The target is a bacterial 6,7-dimethyl-8-ribityllumazine synthase.

Target sequence: MSLLPTRISILAAEFNKSIIDTMISEAQKTAREAGITDIRVIKVAGCYEIPLIAELELSQSDTGIVVALGYIERGETLHGEVMGNVVHQALVQLQLKHRKPVGIGIIGPGATEEQAQARKVDYAQAAVRASLKNWSLLQGSQKKS

Starting minibinder: GVTEEEMERIFEEVADEARREFGVSEADYILLKGGAESYAMTFDPSPEEFRETVKLFFEMAHRLN

Modelled complex:
């Protein structure tokens, strides 16, 4: 109980509704099974919109964890690779700025839809579980100072 | 891409370098290890790409402190 955040905010980039809705459901289920009762779901248009909303959520004292969910499809251009890299680095920076975990469950870039269908459950579960593990480690780190 | 064994080795080498150069808080280590694991899973980088990205992560943490 003391090793759990008050709220997990799930930020989901809505590309491929079938995949993303499954990821949201699995992230919610995983968070609830871990004992989190305050779970917020915020849908955004695409992965580029995630860092702004993550900053706003992380700035709230009750939000202990943000979980970012998305799918960047394999395309014929490098746009997906640029977006994936920019968003990932921004989320890592937000973790460090706020000293709060951001679980990253973004499939791709470079993933086909078939690969994304195969990965959607595992990525969502892993993002939540990793963030909760890191939250617990951070609380232990603070107590040892 | 990078293997799990290579990820662990490279991350720890870069973390040790960062500790010697400017120090690394336990909180930053925890958060950066999570970020590096996510990066590797997401991008399947080469060992060299992974090392360069992890170095940038530790430099980012230094600049924010």

All structures and binding effects here come from computer prediction, so they are plausible estimates and not measurements.

## Mutant 1

In the binder's second helix, Leu31 lies against the target's Gln95, Leu96, Arg99, Pro101 and Leu138, its backbone hydrogen-bonding to Gln95, while Leu32 touches target Leu96. What does L31I+L32F do?

Predicted binding is much weaker, with no reliable placement of the binder. Isoleucine branches closer to the backbone and phenylalanine is larger, so either might spoil a close fit. The starting sequence remains the working design.

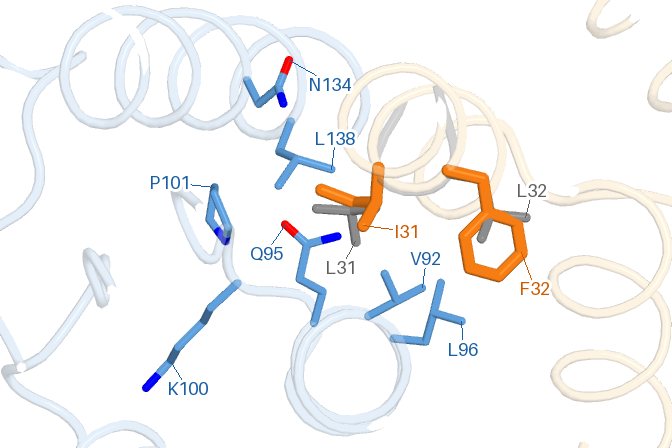
L31I+L32F near target Gln95, Leu96 and Leu138, with old side chains gray, new ones orange and target residues blue. The close-ups each come from a single predicted structure, whose polar contacts are dashed; a bond that most other predictions lack is treated as absent in the text.

## Mutant 2

Binder loop residue Ser46 has no lasting target contact, and the terminal Asn65 hydrogen-bonds to target Arg99. How does S46T+N65S fare?

The modelled interaction gets stronger, and this becomes the working design. Neither new residue holds a steady contact, so the contacts do not explain the gain, though the lost hydrogen bond seems dispensable.

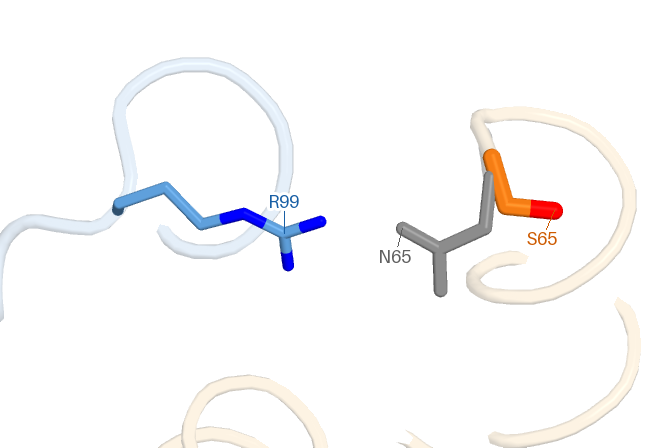
N65S beside target Arg99.

## Mutant 3

The binder's Ala27, in the second helix, grazes target Arg99 and Leu138. In its third helix, Met60 rests on target Val92, Gln93 and Leu96, and Leu64 on Leu96. What follows from A27R+M60I+L64A?

Predicted binding is far weaker, and the binder's position becomes uncertain. Arginine may repel target Arg99, while the shorter side chains may leave target Leu96 poorly covered. The mutations are dropped.

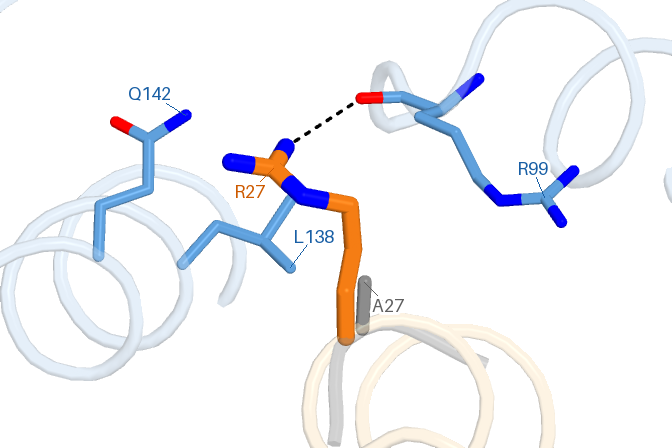
A27R near target Arg99, Leu138 and Gln142.

## Mutant 4

Binder Leu31 sits among target Gln95, Leu96, Arg99 and Leu138, Met41 touches target Tyr123, and Met60 spans target Val92, Gln93 and Leu96. What is the effect of L31F+M41Q+M60Q?

The modelled interaction gets much weaker, leaving no trustworthy complex, and the working design stands. A rigid ring could crowd position 31, and the glutamines put polar amides where nonpolar side chains lay. This mutant cannot separate those effects.

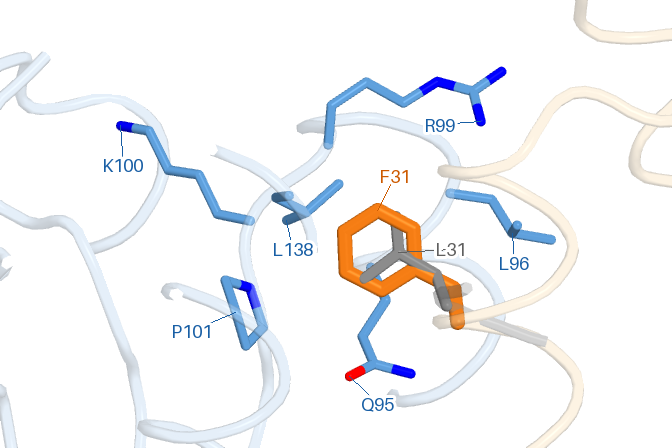
L31F among target Gln95, Leu96, Arg99 and Leu138.

## Mutant 5

On the binder, Ile30 meets target Asn134, Leu137 and Leu138, Gly34 just brushes Asn134, and third-helix Phe57 covers target Val92. How does I30V+G34Q+F57Y compare?

It is set aside, as predicted binding is much weaker. Yet Val30 keeps the same partners, Gln34 lies against target Asn134 and hydrogen-bonds to Gln95, and Tyr57 stays on target Val92 while hydrogen-bonding to His88. The contacts offer no clear explanation, although burying polar groups can cost more than their hydrogen bonds repay.

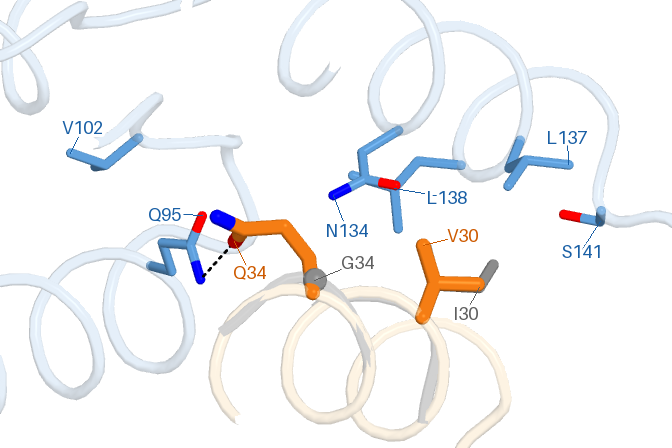
I30V+G34Q near target Gln95, Asn134, Leu137 and Leu138.

## Mutant 6

The binder's neighboring Leu31 and Leu32 both touch target Leu96, with Leu31 also reaching Gln95, Arg99 and Leu138. What happens with L31M+L32H?

Predicted binding is far weaker, no dependable arrangement emerges, and both leucines stay. Methionine is nonpolar but lacks leucine's branched shape, and histidine brings a polar ring to a greasy surface. Either could be responsible.

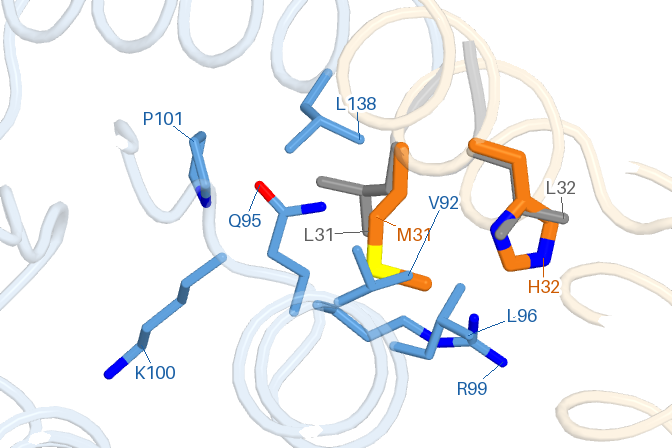
L31M+L32H around target Gln95, Leu96 and Arg99.

## Mutant 7

Binder Glu26, in the second helix, leans on target Ser141, and Leu64, in the third, on target Leu96. Which way does E26M+L64V move the prediction?

The modelled interaction gets weaker, so the pair is not kept. Met26 still touches target Ser141, but Val64 hardly reaches target Leu96. Lost nonpolar contact is a plausible cause, though removing the charge at position 26 may also matter.

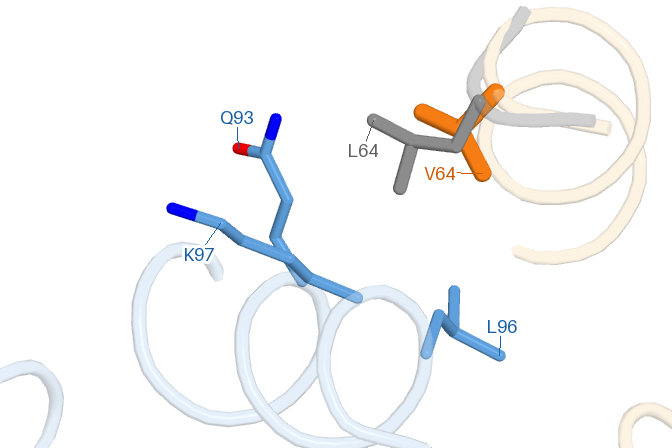
L64V near target Gln93, Leu96 and Lys97.

## Mutant 8

Binder Leu31 is surrounded by target Gln95, Leu96, Arg99 and Leu138, and its backbone hydrogen-bonds to Gln95. What does L31F do alone?

Predicted binding is much weaker, and the binder has no convincing position. Leucine is retained. Since phenylalanine is also hydrophobic, this site probably selects for size and shape. This mutation could have accounted for the loss in mutant 4 by itself.

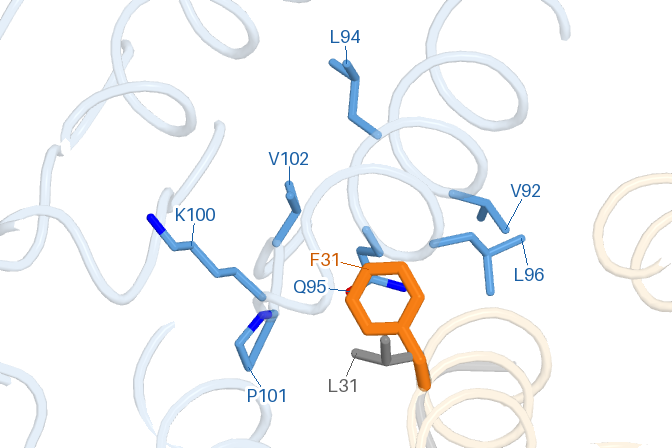
L31F near target Gln95, Leu96 and Pro101.

## Mutant 9

Thr53, in the binder's third helix, makes no consistent contact with the target. What comes of T53Q?

Predicted binding is stronger, and the mutation joins the working design. Gln53 hydrogen-bonds to target Gln89. Its longer side chain probably bridges a gap that threonine cannot, pairing amide with amide without disturbing the nonpolar contacts.

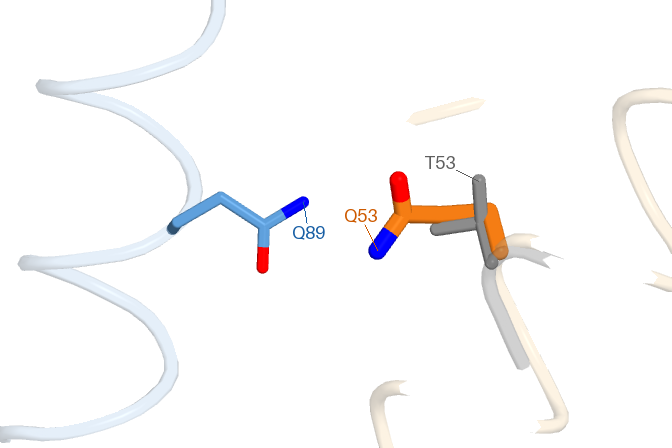
T53Q beside target Gln89.

## Mutant 10

In the binder's second helix, Gly35 only skims target His88, Val92 and Gln95, and Met41 touches target Tyr123. Binder loop residue Asp44 has no regular partner on the target. How does G35A+M41K+D44G turn out?

The modelled interaction gets stronger, and all three mutations are carried forward. Ala35 now rests on target Val92, while Lys41 and Gly44 make no lasting contact. The backbone hydrogen bonds from binder Leu31 to target Gln95 and from binder Tyr39 to target His88 disappear. Alanine may fill a small gap and steady the helix, but its share of the gain is not isolated.

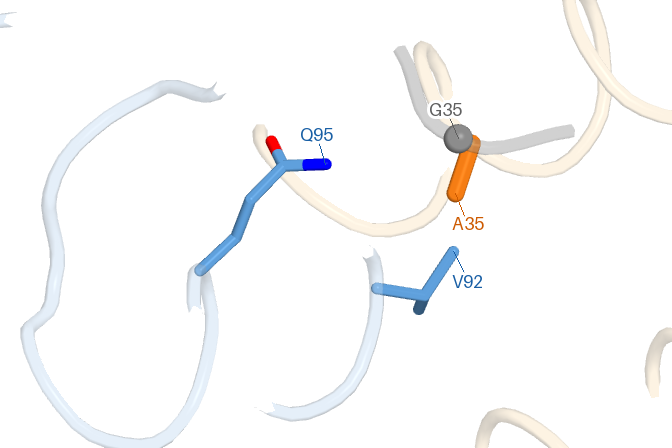
G35A near target Val92 and Gln95.

## Mutant 11

Binder Leu32 touches target Leu96, and binder Gln53 hydrogen-bonds to target Gln89. What is the result of L32W+Q53H?

Predicted binding is far weaker, without a reliable bound structure, and the working design is unchanged. Tryptophan may be too bulky for leucine's space, and histidine may not reproduce glutamine's reach and hydrogen-bond geometry.

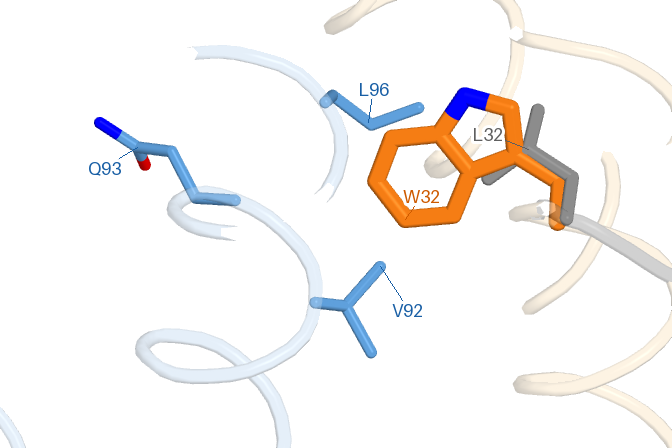
L32W near target Val92, Gln93 and Leu96.

## Mutant 12

The binder's Glu26 contacts target Ser141, its Met60 lies across target Val92, Gln93 and Leu96, and its Ala61 sits against Leu96. What does E26N+M60K+A61I bring?

The modelled interaction gets much weaker and the placement is unresolved, so none is adopted. Lysine would bring a charge to a largely nonpolar patch, and isoleucine may not fit where alanine does. The role of Asn26 is unclear.

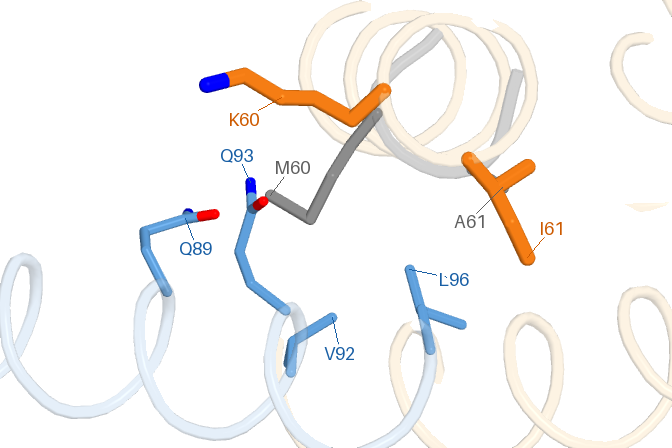
M60K+A61I facing target Val92, Gln93 and Leu96.

## Mutant 13

Binder Leu31 nestles among target Gln95, Leu96, Arg99 and Leu138, Gln53 bonds to target Gln89, and Phe57 covers target Val92. How does L31Y+Q53N+F57L perform?

With no credible docking, predicted binding is far weaker, and the mutant is discarded. Tyrosine probably shares phenylalanine's difficulty at position 31. The smaller Asn53 and Leu57 may also fall short of their partners.

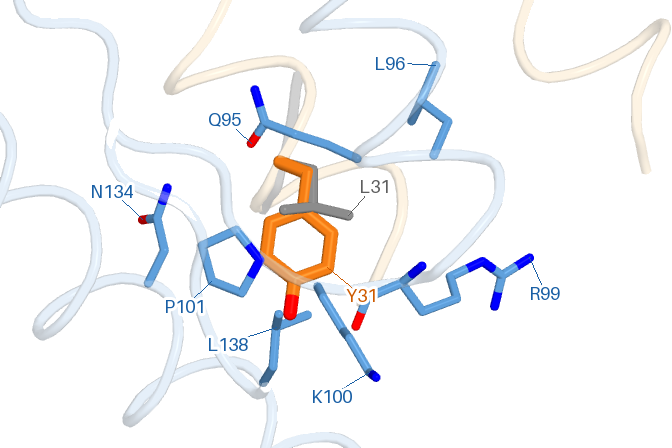
L31Y among target Gln95, Leu96, Arg99 and Leu138.

## Mutant 14

Binder Leu31 contacts target Gln95, Leu96, Arg99 and Leu138. At the end of the same helix, Phe43 lies on target Gly84, Asn85, His88 and Pro109. What happens with L31T+F43Y?

Predicted binding is much weaker, and neither mutation is kept. Thr31 reaches only target Gln95 and Leu96. Tyr43 gains hydrogen bonds to the backbone of target Gly84 and Asn85 and to the Asn85 side chain, but target His88 loses its hydrogen bond with binder Ser38 and its contact with binder Tyr39. The new bonds apparently cannot offset an underfilled site at position 31 and the loosening around His88.

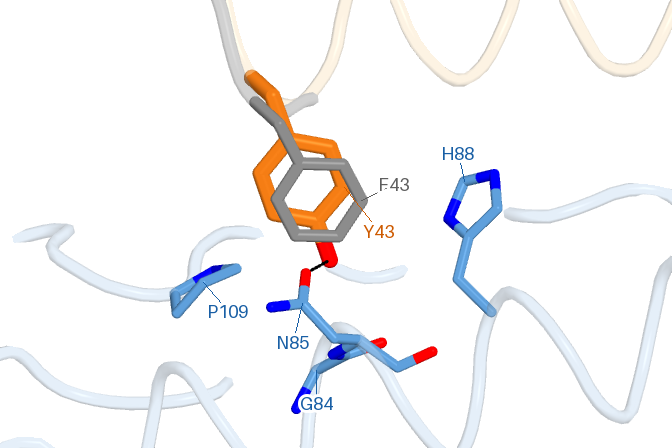
F43Y near target Gly84, Asn85, His88 and Pro109.

## Mutant 15

In the binder's second helix, Asp28 touches target Leu96 and forms a salt bridge with Arg99, while Ile30 rests on target Leu137 and Leu138. What does D28V+I30S do?

The modelled interaction gets far weaker, with no well-defined complex, so the working design stays. Valine cannot form the salt bridge, and small, polar serine offers the target's leucines little cover. Both losses may contribute.

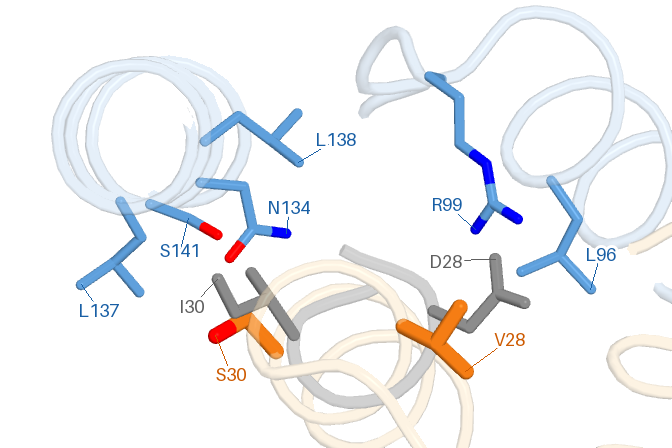
D28V+I30S near target Arg99, Leu137 and Leu138.

## Mutant 16

Binder Leu31 and Leu32 share target Leu96, Leu31 also meets Gln95, Arg99 and Leu138, and binder Gln53 bonds to target Gln89. Where does L31S+L32F+Q53N lead?

Predicted binding is much weaker, the binder's location is uncertain, and the mutations are dropped. Serine probably leaves a cavity at position 31, consistent with a need for leucine's shape, although the ring at 32 and the shorter amide at 53 could also hurt.

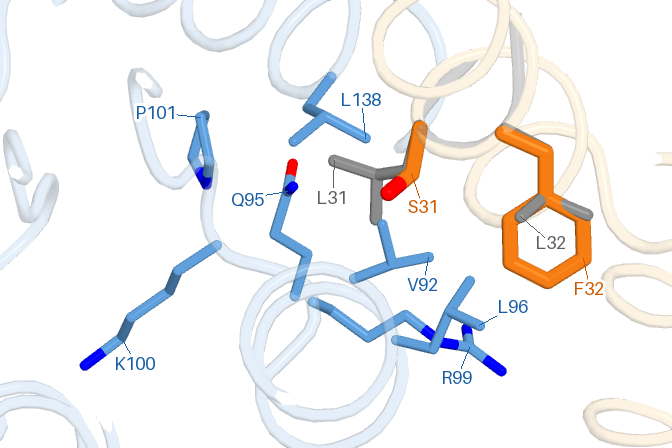
L31S+L32F around target Gln95, Leu96 and Leu138.

## Mutant 17

Along the binder's second helix, Ala27 touches target Arg99, Ile30 touches target Leu137 and Leu138, and Leu32 touches target Leu96. What is the effect of A27E+I30L+L32F?

The modelled interaction gets much weaker and yields no dependable structure, so the mutant is passed over. Glutamate might be expected to suit target Arg99, but arginine at position 27 also accompanied a large loss, so space may be limited there. Altered shapes at 30 and 32 are equally possible causes.

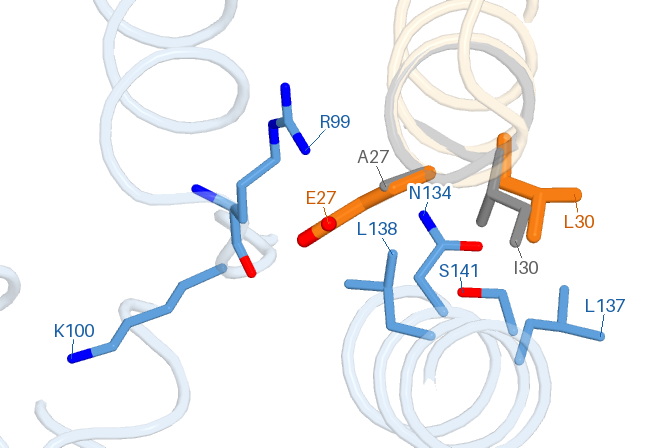
A27E+I30L near target Arg99, Leu137 and Leu138.

## Mutant 18

Met60, in the binder's third helix, stretches over target Val92, Gln93 and Leu96. What does M60Q do alone?

Predicted binding is weaker, and methionine stays. Gln60 only grazes target Gln89 and Gln93, and binder Asp28 loses its contact with target Leu96. Glutamine is similar in length, but its polar tip probably cannot replace methionine's nonpolar contact with Val92 and Leu96.

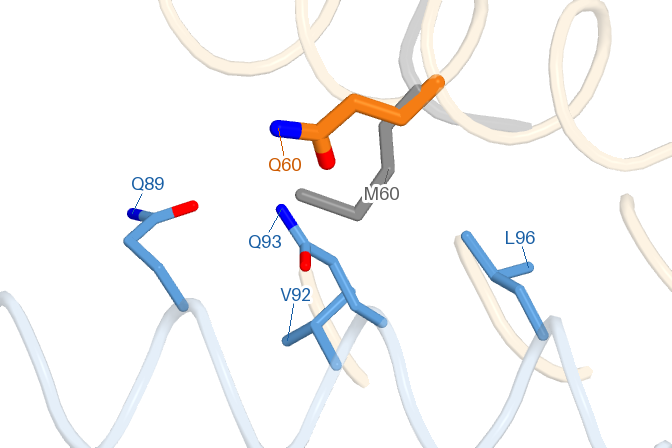
M60Q near target Gln89, Val92, Gln93 and Leu96.

## The resulting design

The best design overall is mutant 10, which carries G35A+M41K+D44G+S46T+T53Q+N65S. Its predicted binding is much stronger than that of the start, and its interface is modelled with confidence.

Final sequence: GVTEEEMERIFEEVADEARREFGVSEADYILLKGAAESYAKTFGPTPEEFREQVKLFFEMAHRLS

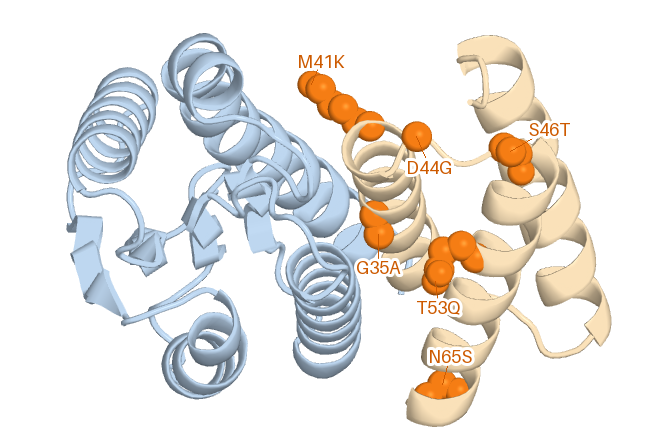
The whole final complex, with the target pale blue, the binder pale orange and side chains that differ from the start as orange spheres.

## What the target wants

The predictions favor close nonpolar cover of target Val92 and Leu96, supplied by binder Leu31, Leu32, Ala35, Phe57, Met60, Ala61 and Leu64. Binder Ile30 and Leu31 extend that cover to target Leu138, and Phe43 and Tyr39 set aromatic rings against target His88. The clearest preferences are leucine at 31, where every replacement accompanied a large predicted loss, and nonpolar methionine over glutamine at 60.

Around this core, the predictions favor polar groups with matching partners: binder Gln53 with target Gln89, binder Asp28 with target Arg99, and binder Ser38 with target His88. Only Gln53 is supported by a single mutation.

They disfavor rings at binder positions 31 and 32, small polar residues at 30 and 31, long charged ones at 27, and shorter side chains at 64, though most of this evidence comes from combined mutations. Extra hydrogen bonds do not guarantee stronger predicted binding, and are best added where they leave the nonpolar fit intact.